Client: The target is an ECF-subfamily RNA polymerase sigma-24 subunit from Sphingobacteriaceae: MGRKPGHSDAELFRQLVDQPEKALEAIYDRYGGLLRAYLRNFIRNDDDLIKDVVSEALVVVWKKREEAAEKNKPLEWMMRVAHNIALYRIREETKRGTEPLDGYIWLAGGSHADGELEGRELDRLIRQAAETLTPKERMVFLLIKMDGMTNRELMKRHNMAEQTVKNLLAQALKKIRKSLKDVLGAIFI

The starting design is a 65-residue minibinder: SMIYFRGILKAYDQVIDALEEMGRYDEAAEYVRQKYEFARDDLPDEEMKRIGRRLLRILQKLDAQ

In silico complex, binder last:
Amino acid sequence: MGRKPGHSDAELFRQLVDQPEKALEAIYDRYGGLLRAYLRNFIRNDDDLIKDVVSEALVVVWKKREEAAEKNKPLEWMMRVAHNIALYRIREETKRGTEPLDGYIWLAGGSHADGELEGRELDRLIRQAAETLTPKERMVFLLIKMDGMTNRELMKRHNMAEQTVKNLLAQALKKIRKSLKDVLGAIFI
Amino acid sequence: SMIYFRGILKAYDQVIDALEEMGRYDEAAEYVRQKYEFARDDLPDEEMKRIGRRLLRILQKLDAQ
């Protein structure tokens, strides 16, 4: 039995419905530092942007407070909101389009079907971007990165050398990174 | 999802590490308690025990101040 097992998170977000200003302040006090630490993995050396993303995430939490109050895992939901705002803002901040795929690869490596609608939309965008790959690149990418097949399983099923699988995957990731950057920019502009 | 869960755990560790390095043990302990509550239903018991042991070590440092 934890200190307040699951009750403090759900209770705090549930209070948004009846006492939105008090609840939002308490959420910021409890999770603001955590939000900033999370965002630093994607936004480096720009504390003003991080503060803006945190503020925008809290506005979304307030606007969607009835939905937030019903979440089983409201902290994960709020972090997803902040993450998506960060991706949008990074595109707005940089006109160079040189941001690495690290944030997207991190997302792509473990999405679950029971997640937020935003998570399903990202999976759809990744699968759409995979249409730009050669047939072998697409097969390797989808089976390993989206469907969770190990490299060994894929090598055995398709009689492919390990280096061939690694090369195809590397090329696929490079092309997916470029396509996601283009699509993500178009969506948020 | 697993991506956001692991990212949140990493963020907790980053905050706790920084506070402990700065000697702010009461704040570090509070973040360890939050991490424990957040993770308790989704991590194996052995991992949860490691979080608990970290809390105890931080509290010992706090008492030694």
């Amino acid at each position: 039995m934890g200190r307040k097992p699951g009750h403090s998170d759900a209770e705090l977000f549930r209070q948004l419905v009846d006492q939105p200003e008090k609840a939002l302040e308490a959420i910021y006090d409890r999770y603001g530092g955590l939000l900033r630490a999370y965002l630093r993995n994607f936004i480096r050396n720009d504390d003003d942007l991080i503060k803006d993303v945190v503020s925008e995430a809290l506005v979304v939490v307030w606007k969607k407070r009835e939905e937030a109050a019903e979440k089983n895992k409201p902290l994960e939901w709020m972090m997803r909101v902040a993450h998506n705002i960060a991706l949008y803002r990074i595109r707005e901040e940089t006109k160079r389009g040189t941001e690495p795929l690290d944030g997207y690869i991190w997302l792509a490596g473990g999405s679950h079907a029971d997640g937020e609608l935003e998570g399903r939309e990202l999976d759809r965008l990744i699968r759409q971007a995979a249409e730009t790959l050669t047939p072998k690149e697409r097969m390797v990418f989808l089976l390993i990165k989206m469907d969770g097949m190990t490299n060994r399983e894929l090598m055995k099923r398709h009689n492919m050398a390990e280096q061939t699988v690694k090369n195809l995957l590397a090329q696929a990731l490079k092309k997916i990174r470029k396509s996601l950057k283009d699509v993500l920019g178009a969506i948020f502009i | 999802s697993m991506i956001y869960f692991r990212g949140i755990l990493k963020a907790y560790d980053q905050v706790i590490d920084a506070l402990e390095e700065m000697g702010r043990y009461d704040e570090a302990a509070e973040y360890v308690r939050q991490k424990y509550e957040f993770a308790r239903d989704d991590l194996p018991d052995e991992e949860m025990k490691r979080i608990g042991r970290r809390l105890l070590r931080i509290l010992q440092k706090l008492d030694a101040q």

What does the site look like?

Consultant: It is mostly helical. The target offers nonpolar surface at Leu34, Ala37, Tyr38, Leu75 and Met79, alongside the polar or charged Asn41, Lys73, Glu76, Arg80 and His83. All structures and binding outcomes here are computer predictions, not measurements.

Client: Each round alters the best binder so far, the parent sequence. What do Ile8Ala and Glu37Asp do?

Consultant: They are predicted to impair binding, so the parent sequence stays. Ile8, in the binder's first helix, lies against target Tyr38, Leu75, Glu76 and Met79, while Glu37, in the second, only grazes the target's N-terminal stretch. The variant cannot be placed reliably. Alanine probably leaves a hydrophobic gap, though the two effects cannot be separated.

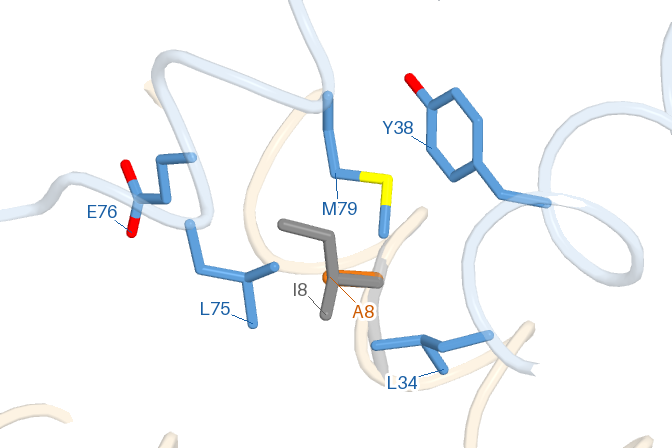
Ile8Ala overlaid on the parent's pose near target Leu34, Tyr38, Leu75 and Met79, with the old side chain gray, the new one orange and target residues blue. Here and below, any dashes link polar atoms that lie close in one sampled model; the text counts only contacts that most of the models share.

Client: What about Met2Phe with Phe5Trp?

Consultant: Predicted binding is reduced, and neither is kept. Met2, in the binder's N-terminal loop, has no consistent partner, and Phe5, in the first helix, just brushes target Glu76. The larger rings may be hard to accommodate, but there is no dependable pose to confirm that.

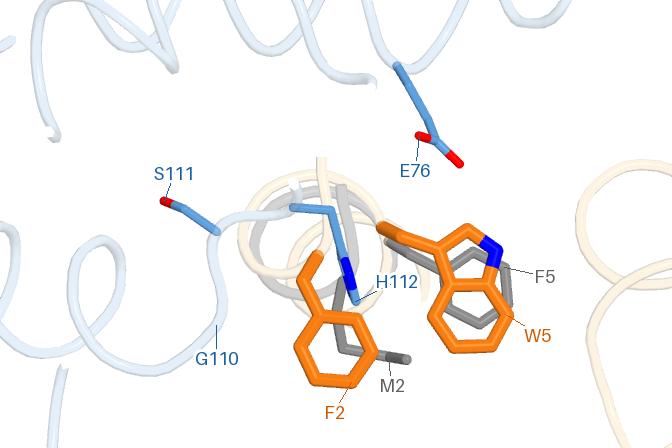
Met2Phe and Phe5Trp overlaid on the parent's pose, with target Glu76, Gly110, Ser111 and His112.

Client: And Met2Tyr with Tyr12Asn?

Consultant: The modelled interface deteriorates sharply, so both are dropped. Binder Met2 has no regular contact to lose, but Tyr12, in the first helix, rests on target Leu34. The variant's placement is uncertain. A small, polar asparagine would plausibly cover that leucine poorly, although the new tyrosine may also cost something.

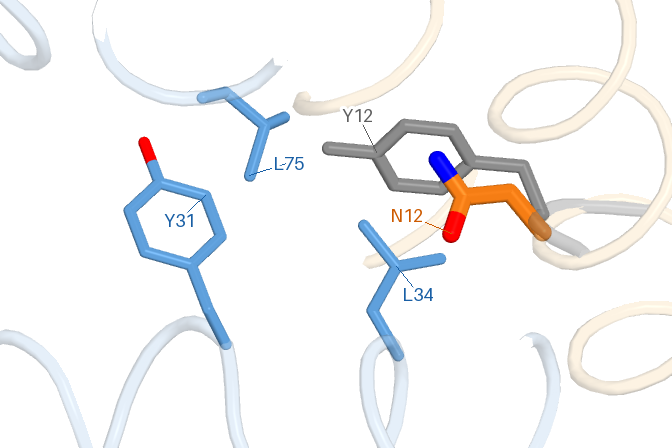
Tyr12Asn overlaid on the parent's pose, with target Tyr31, Leu34 and Leu75.

Client: How do Met2Ser and Val32Ala fare?

Consultant: They are predicted to boost binding, and both enter the parent sequence. The binder shifts, and where its methionine had no partner, Ser2 hydrogen-bonds to target Glu76 through both backbone and side chain. A hydroxyl suits a carboxylate, which may explain the gain. Binder position 32, in the second helix, has no lasting contact either way, but could contribute indirectly.

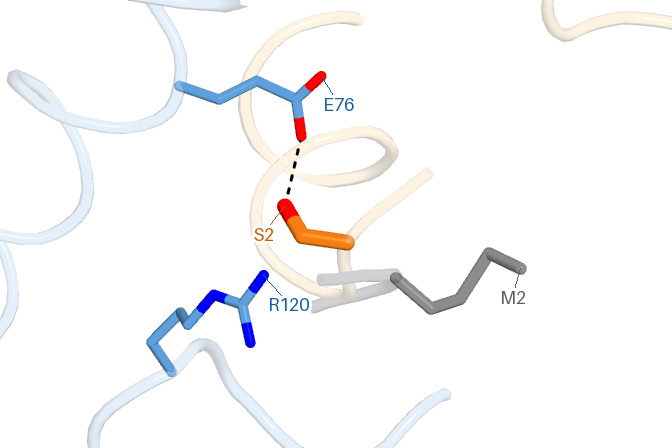
Met2Ser with target Glu76 and Arg120, the old binder superimposed on the new pose.

Client: What happens with Phe5Tyr and Leu56Lys?

Consultant: Predicted binding is improved, and both are carried forward. Binder Phe5 by now leans on target Glu76, and tyrosine does the same, while position 56, in the third helix, stays unengaged. The pose moves, parting binder Ala11 from target Leu34 and binder Phe38 from target Glu76. A more polar ring may suit its acidic neighbour, but the contacts offer no clear explanation.

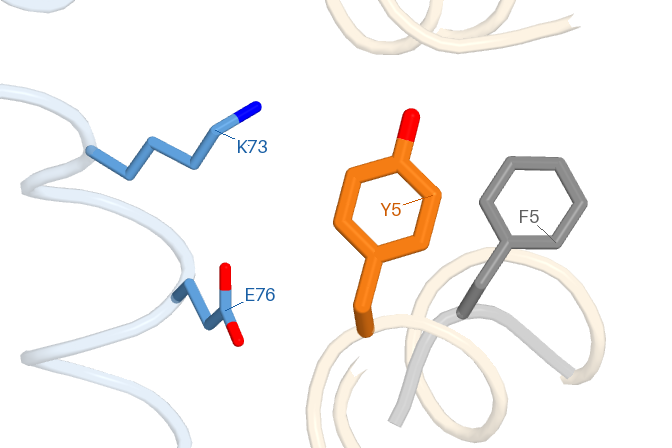
Phe5Tyr with target Lys73 and Glu76.

Client: What comes of Tyr4Glu and Gly7Leu, both in the first helix?

Consultant: This pair is predicted to diminish binding and is set aside. Binder Tyr4 lies against target Arg80 and His83; glutamate adds a salt bridge to the arginine but loses the histidine. Binder Leu7 meets target Tyr38, Asn41 and Phe42, where glycine made only glancing contact. As the binder shifts, its Ile8 leaves target Leu75, and its Lys10 replaces Gln14 in hydrogen-bonding to target Asn41. The new contacts apparently fail to repay those disturbed.

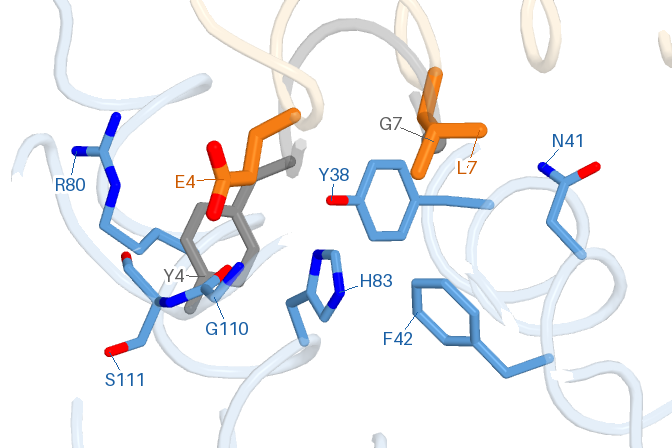
Tyr4Glu and Gly7Leu with target Tyr38, Asn41, Phe42, Arg80 and His83.

Client: And the round with Gln14Arg and Glu30Lys?

Consultant: Predicted binding is greatly reduced, so the parent sequence stands. In the binder's first helix, Arg14 keeps glutamine's hydrogen bond to target Asn41. In the second, Glu30 formed a salt bridge with target Arg3 in the starting design, but has no firm contact by now, and neither does lysine. Binder Ala11 even regains target Leu34. The contacts do not explain the loss; the added positive charge is one possibility.

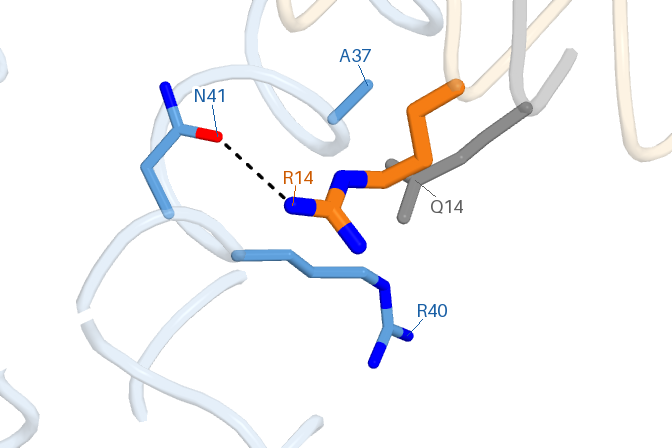
Gln14Arg with target Ala37, Arg40 and Asn41.

Client: How about Ile8Val with Ala11Tyr?

Consultant: They are predicted to impair binding severely and are discarded. In the parent sequence, Ile8 occupies the target patch around Leu75 and Met79, and Ala11, one helical turn along, sits against target Ala37 and Tyr38. No trustworthy pose emerges for the variant. Valine may underfill the first spot, while tyrosine may overcrowd the second.

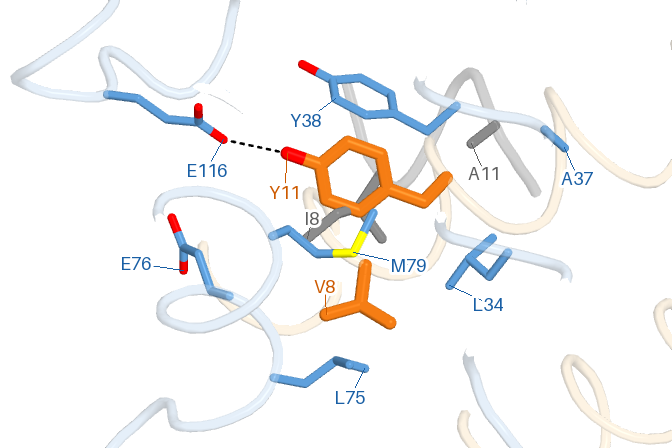
Ala11Tyr and Ile8Val with target Leu34, Ala37, Tyr38, Leu75 and Met79.

Client: What do Ser2Gly and Tyr4His give?

Consultant: The modelled interface deteriorates markedly, and neither stays. Binder His4 retains tyrosine's contacts with target Arg80 and His83 and adds a hydrogen bond to target Tyr38. Binder Gly2, lacking a hydroxyl, loses the bond to target Glu76. That fits a useful role for serine, although the smaller ring and shifted pose may share the blame.

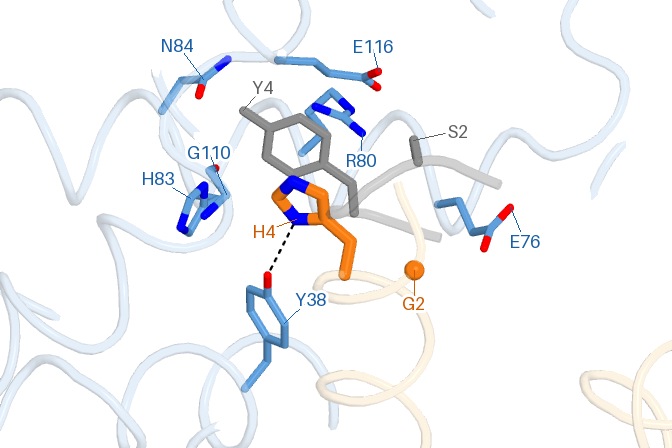
Tyr4His and Ser2Gly with target Tyr38, Glu76, Arg80 and His83.

Client: What about Lys10Leu with Met22Gln?

Consultant: The modelled interface improves, making this the parent sequence. Both sit in the binder's first helix. Lys10 rests on target Trp106, whereas leucine meets target Gly110, and the shifted pose returns binder Ala11 to target Leu34. Neither residue at binder position 22 holds a contact. An uncharged side chain at position 10 may help the helix settle, but neither substitution is tested alone.

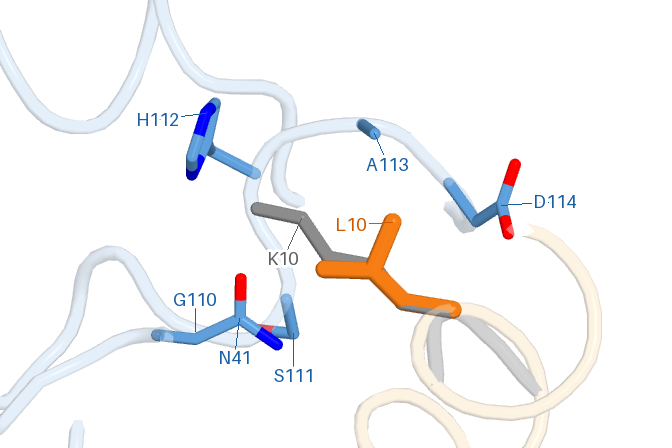
Lys10Leu with target Asn41 and Gly110 through Asp114, the old binder superimposed on the new pose.

Client: And Tyr12Trp with Tyr31His?

Consultant: Predicted binding is reduced, so both tyrosines remain. Binder Trp12 reaches beyond target Leu34 to target Tyr31 and Leu75, and binder Phe38 gains a backbone hydrogen bond to target Lys73. However, binder Ile8 and Ala11 lose target Leu75 and Leu34, respectively. The binder's own position 31, in the second helix, only skims the target either way. The larger indole may win its contacts by displacing its neighbours.

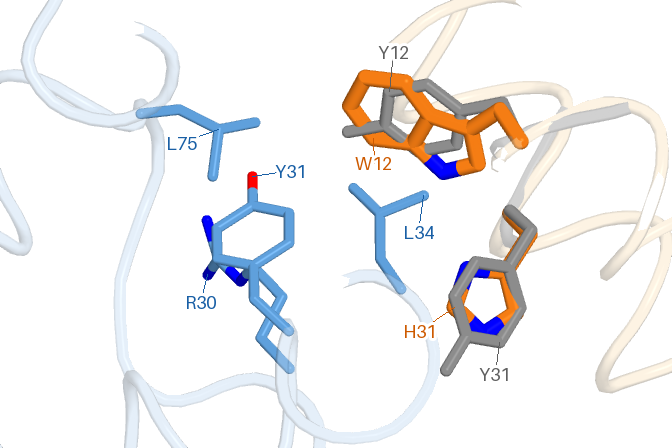
Tyr12Trp and Tyr31His with target Arg30, Tyr31, Leu34 and Leu75, the old binder superimposed on the new pose.

Client: How do Ile8Phe and Asp13Ser turn out?

Consultant: They are predicted to diminish binding greatly and are not adopted. Binder Phe8 keeps target Leu75 and Met79 and gains Leu34 and Tyr38, but leaves Glu76. Ser13, in the same helix, grazes target Gly115 and Glu118, where aspartate had no partner. The binder picks up contacts with target Glu118, Leu122 and Leu184, yet its Ser2 loses target Glu76 and its Ala11 loses target Leu34. The rigid ring perhaps levers the helix out of position.

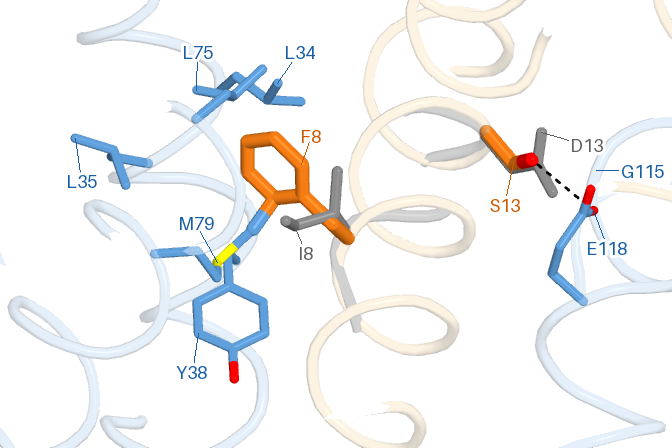
Ile8Phe and Asp13Ser with target Leu34, Tyr38, Leu75, Met79 and Glu118, the old binder superimposed on the new pose.

Client: What of Tyr12Leu with Phe38Leu?

Consultant: Predicted binding is sharply reduced, leaving the parent sequence as it is. Binder Tyr12 covers target Leu34, and binder Phe38, in the second helix, covers target Leu75. The variant has no reliable placement. Leucine is still hydrophobic, so the reach or flat face of a ring probably matters in at least one of these positions.

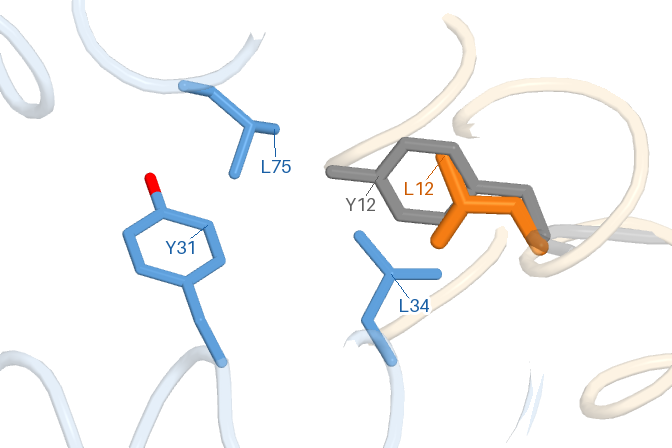
Tyr12Leu overlaid on the parent's pose, with target Tyr31, Leu34 and Leu75.

Client: What follows from Ser1Lys and Arg6Gln?

Consultant: These are predicted to improve binding, and both are kept. The binder's first residue has no stable contact before or after. In its first helix, Arg6 brushes target Ser111 and Leu117, while glutamine has no regular partner. The pose adjusts, and binder Phe38 gains a backbone hydrogen bond to target Lys73. The benefit seems indirect, since the substituted residues' contacts do not account for it.

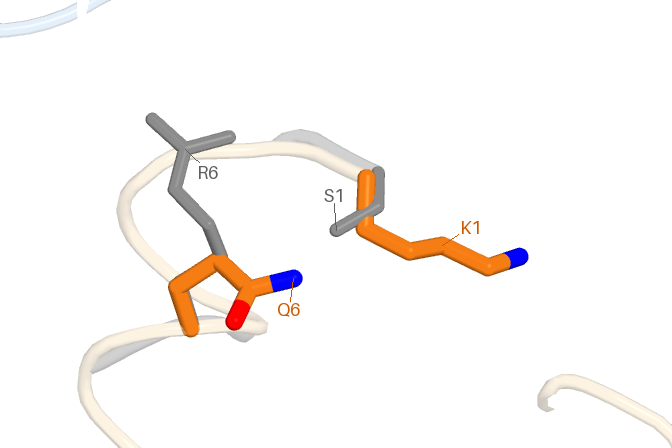
Arg6Gln and Ser1Lys, the old binder superimposed on the new pose, with no target residue near enough to draw.

Client: And Gly7Ala with Gln14Leu?

Consultant: The modelled interface deteriorates badly, and both are rejected. Binder Gly7 lies just within reach of target Tyr38, and binder Gln14 hydrogen-bonds to target Asn41. Leucine's side chain cannot make that bond, and alanine might crowd the tyrosine, but without a credible pose both explanations are tentative.

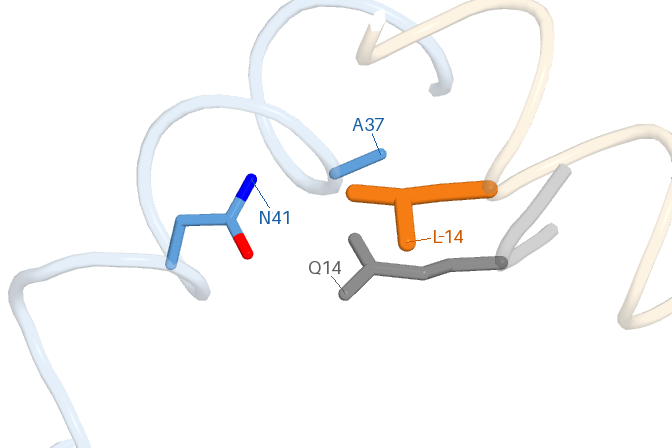
Gln14Leu with target Ala37 and Asn41.

Client: Which design is best overall?

Consultant: The one carrying Ser1Lys, Met2Ser, Phe5Tyr, Arg6Gln, Lys10Leu, Met22Gln, Val32Ala and Leu56Lys. Its interface is modelled with confidence, and predicted binding is greatly improved over the start. Its sequence is: KSIYYQGILLAYDQVIDALEEQGRYDEAAEYARQKYEFARDDLPDEEMKRIGRRLKRILQKLDAQ

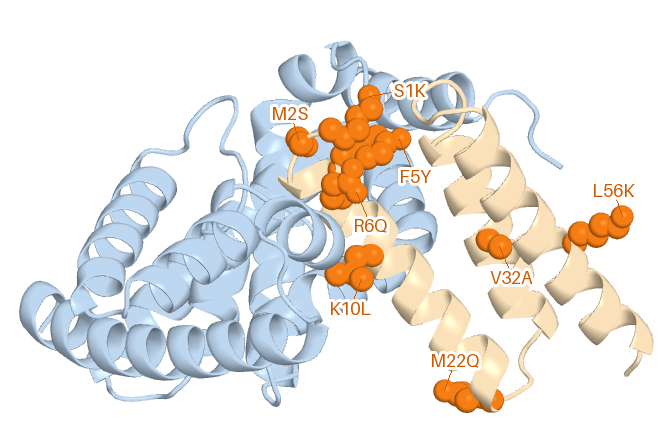
The final complex, with the target pale blue, the binder pale orange and side chains that differ from the start as orange spheres.

Client: So what does this target want from a binder?

Consultant: The predictions favor a closely fitted hydrophobic centre on the first helix: branched Ile8 against target Tyr38, Leu75, Glu76 and Met79, small Ala11 against target Leu34, Ala37 and Tyr38, and aromatic Tyr12 on target Leu34. Further binder rings surround it, with Tyr4 on target Arg80 and His83, Tyr5 on target Glu76, and Phe38 on target Leu75. At the edges they favor polar partners: binder Ser2 for target Glu76, binder Gln14 for target Asn41, and binder Asp42 in a salt bridge with target Lys73.

Because the substitutions come in pairs, lessons about single positions are inferences. Still, the predictions argue against resizing binder positions 8 and 11, replacing Tyr4, Tyr12 or Gln14, enlarging Gly7, or putting a ring at position 2. They favor keeping this set of contacts intact over adding new ones at its expense.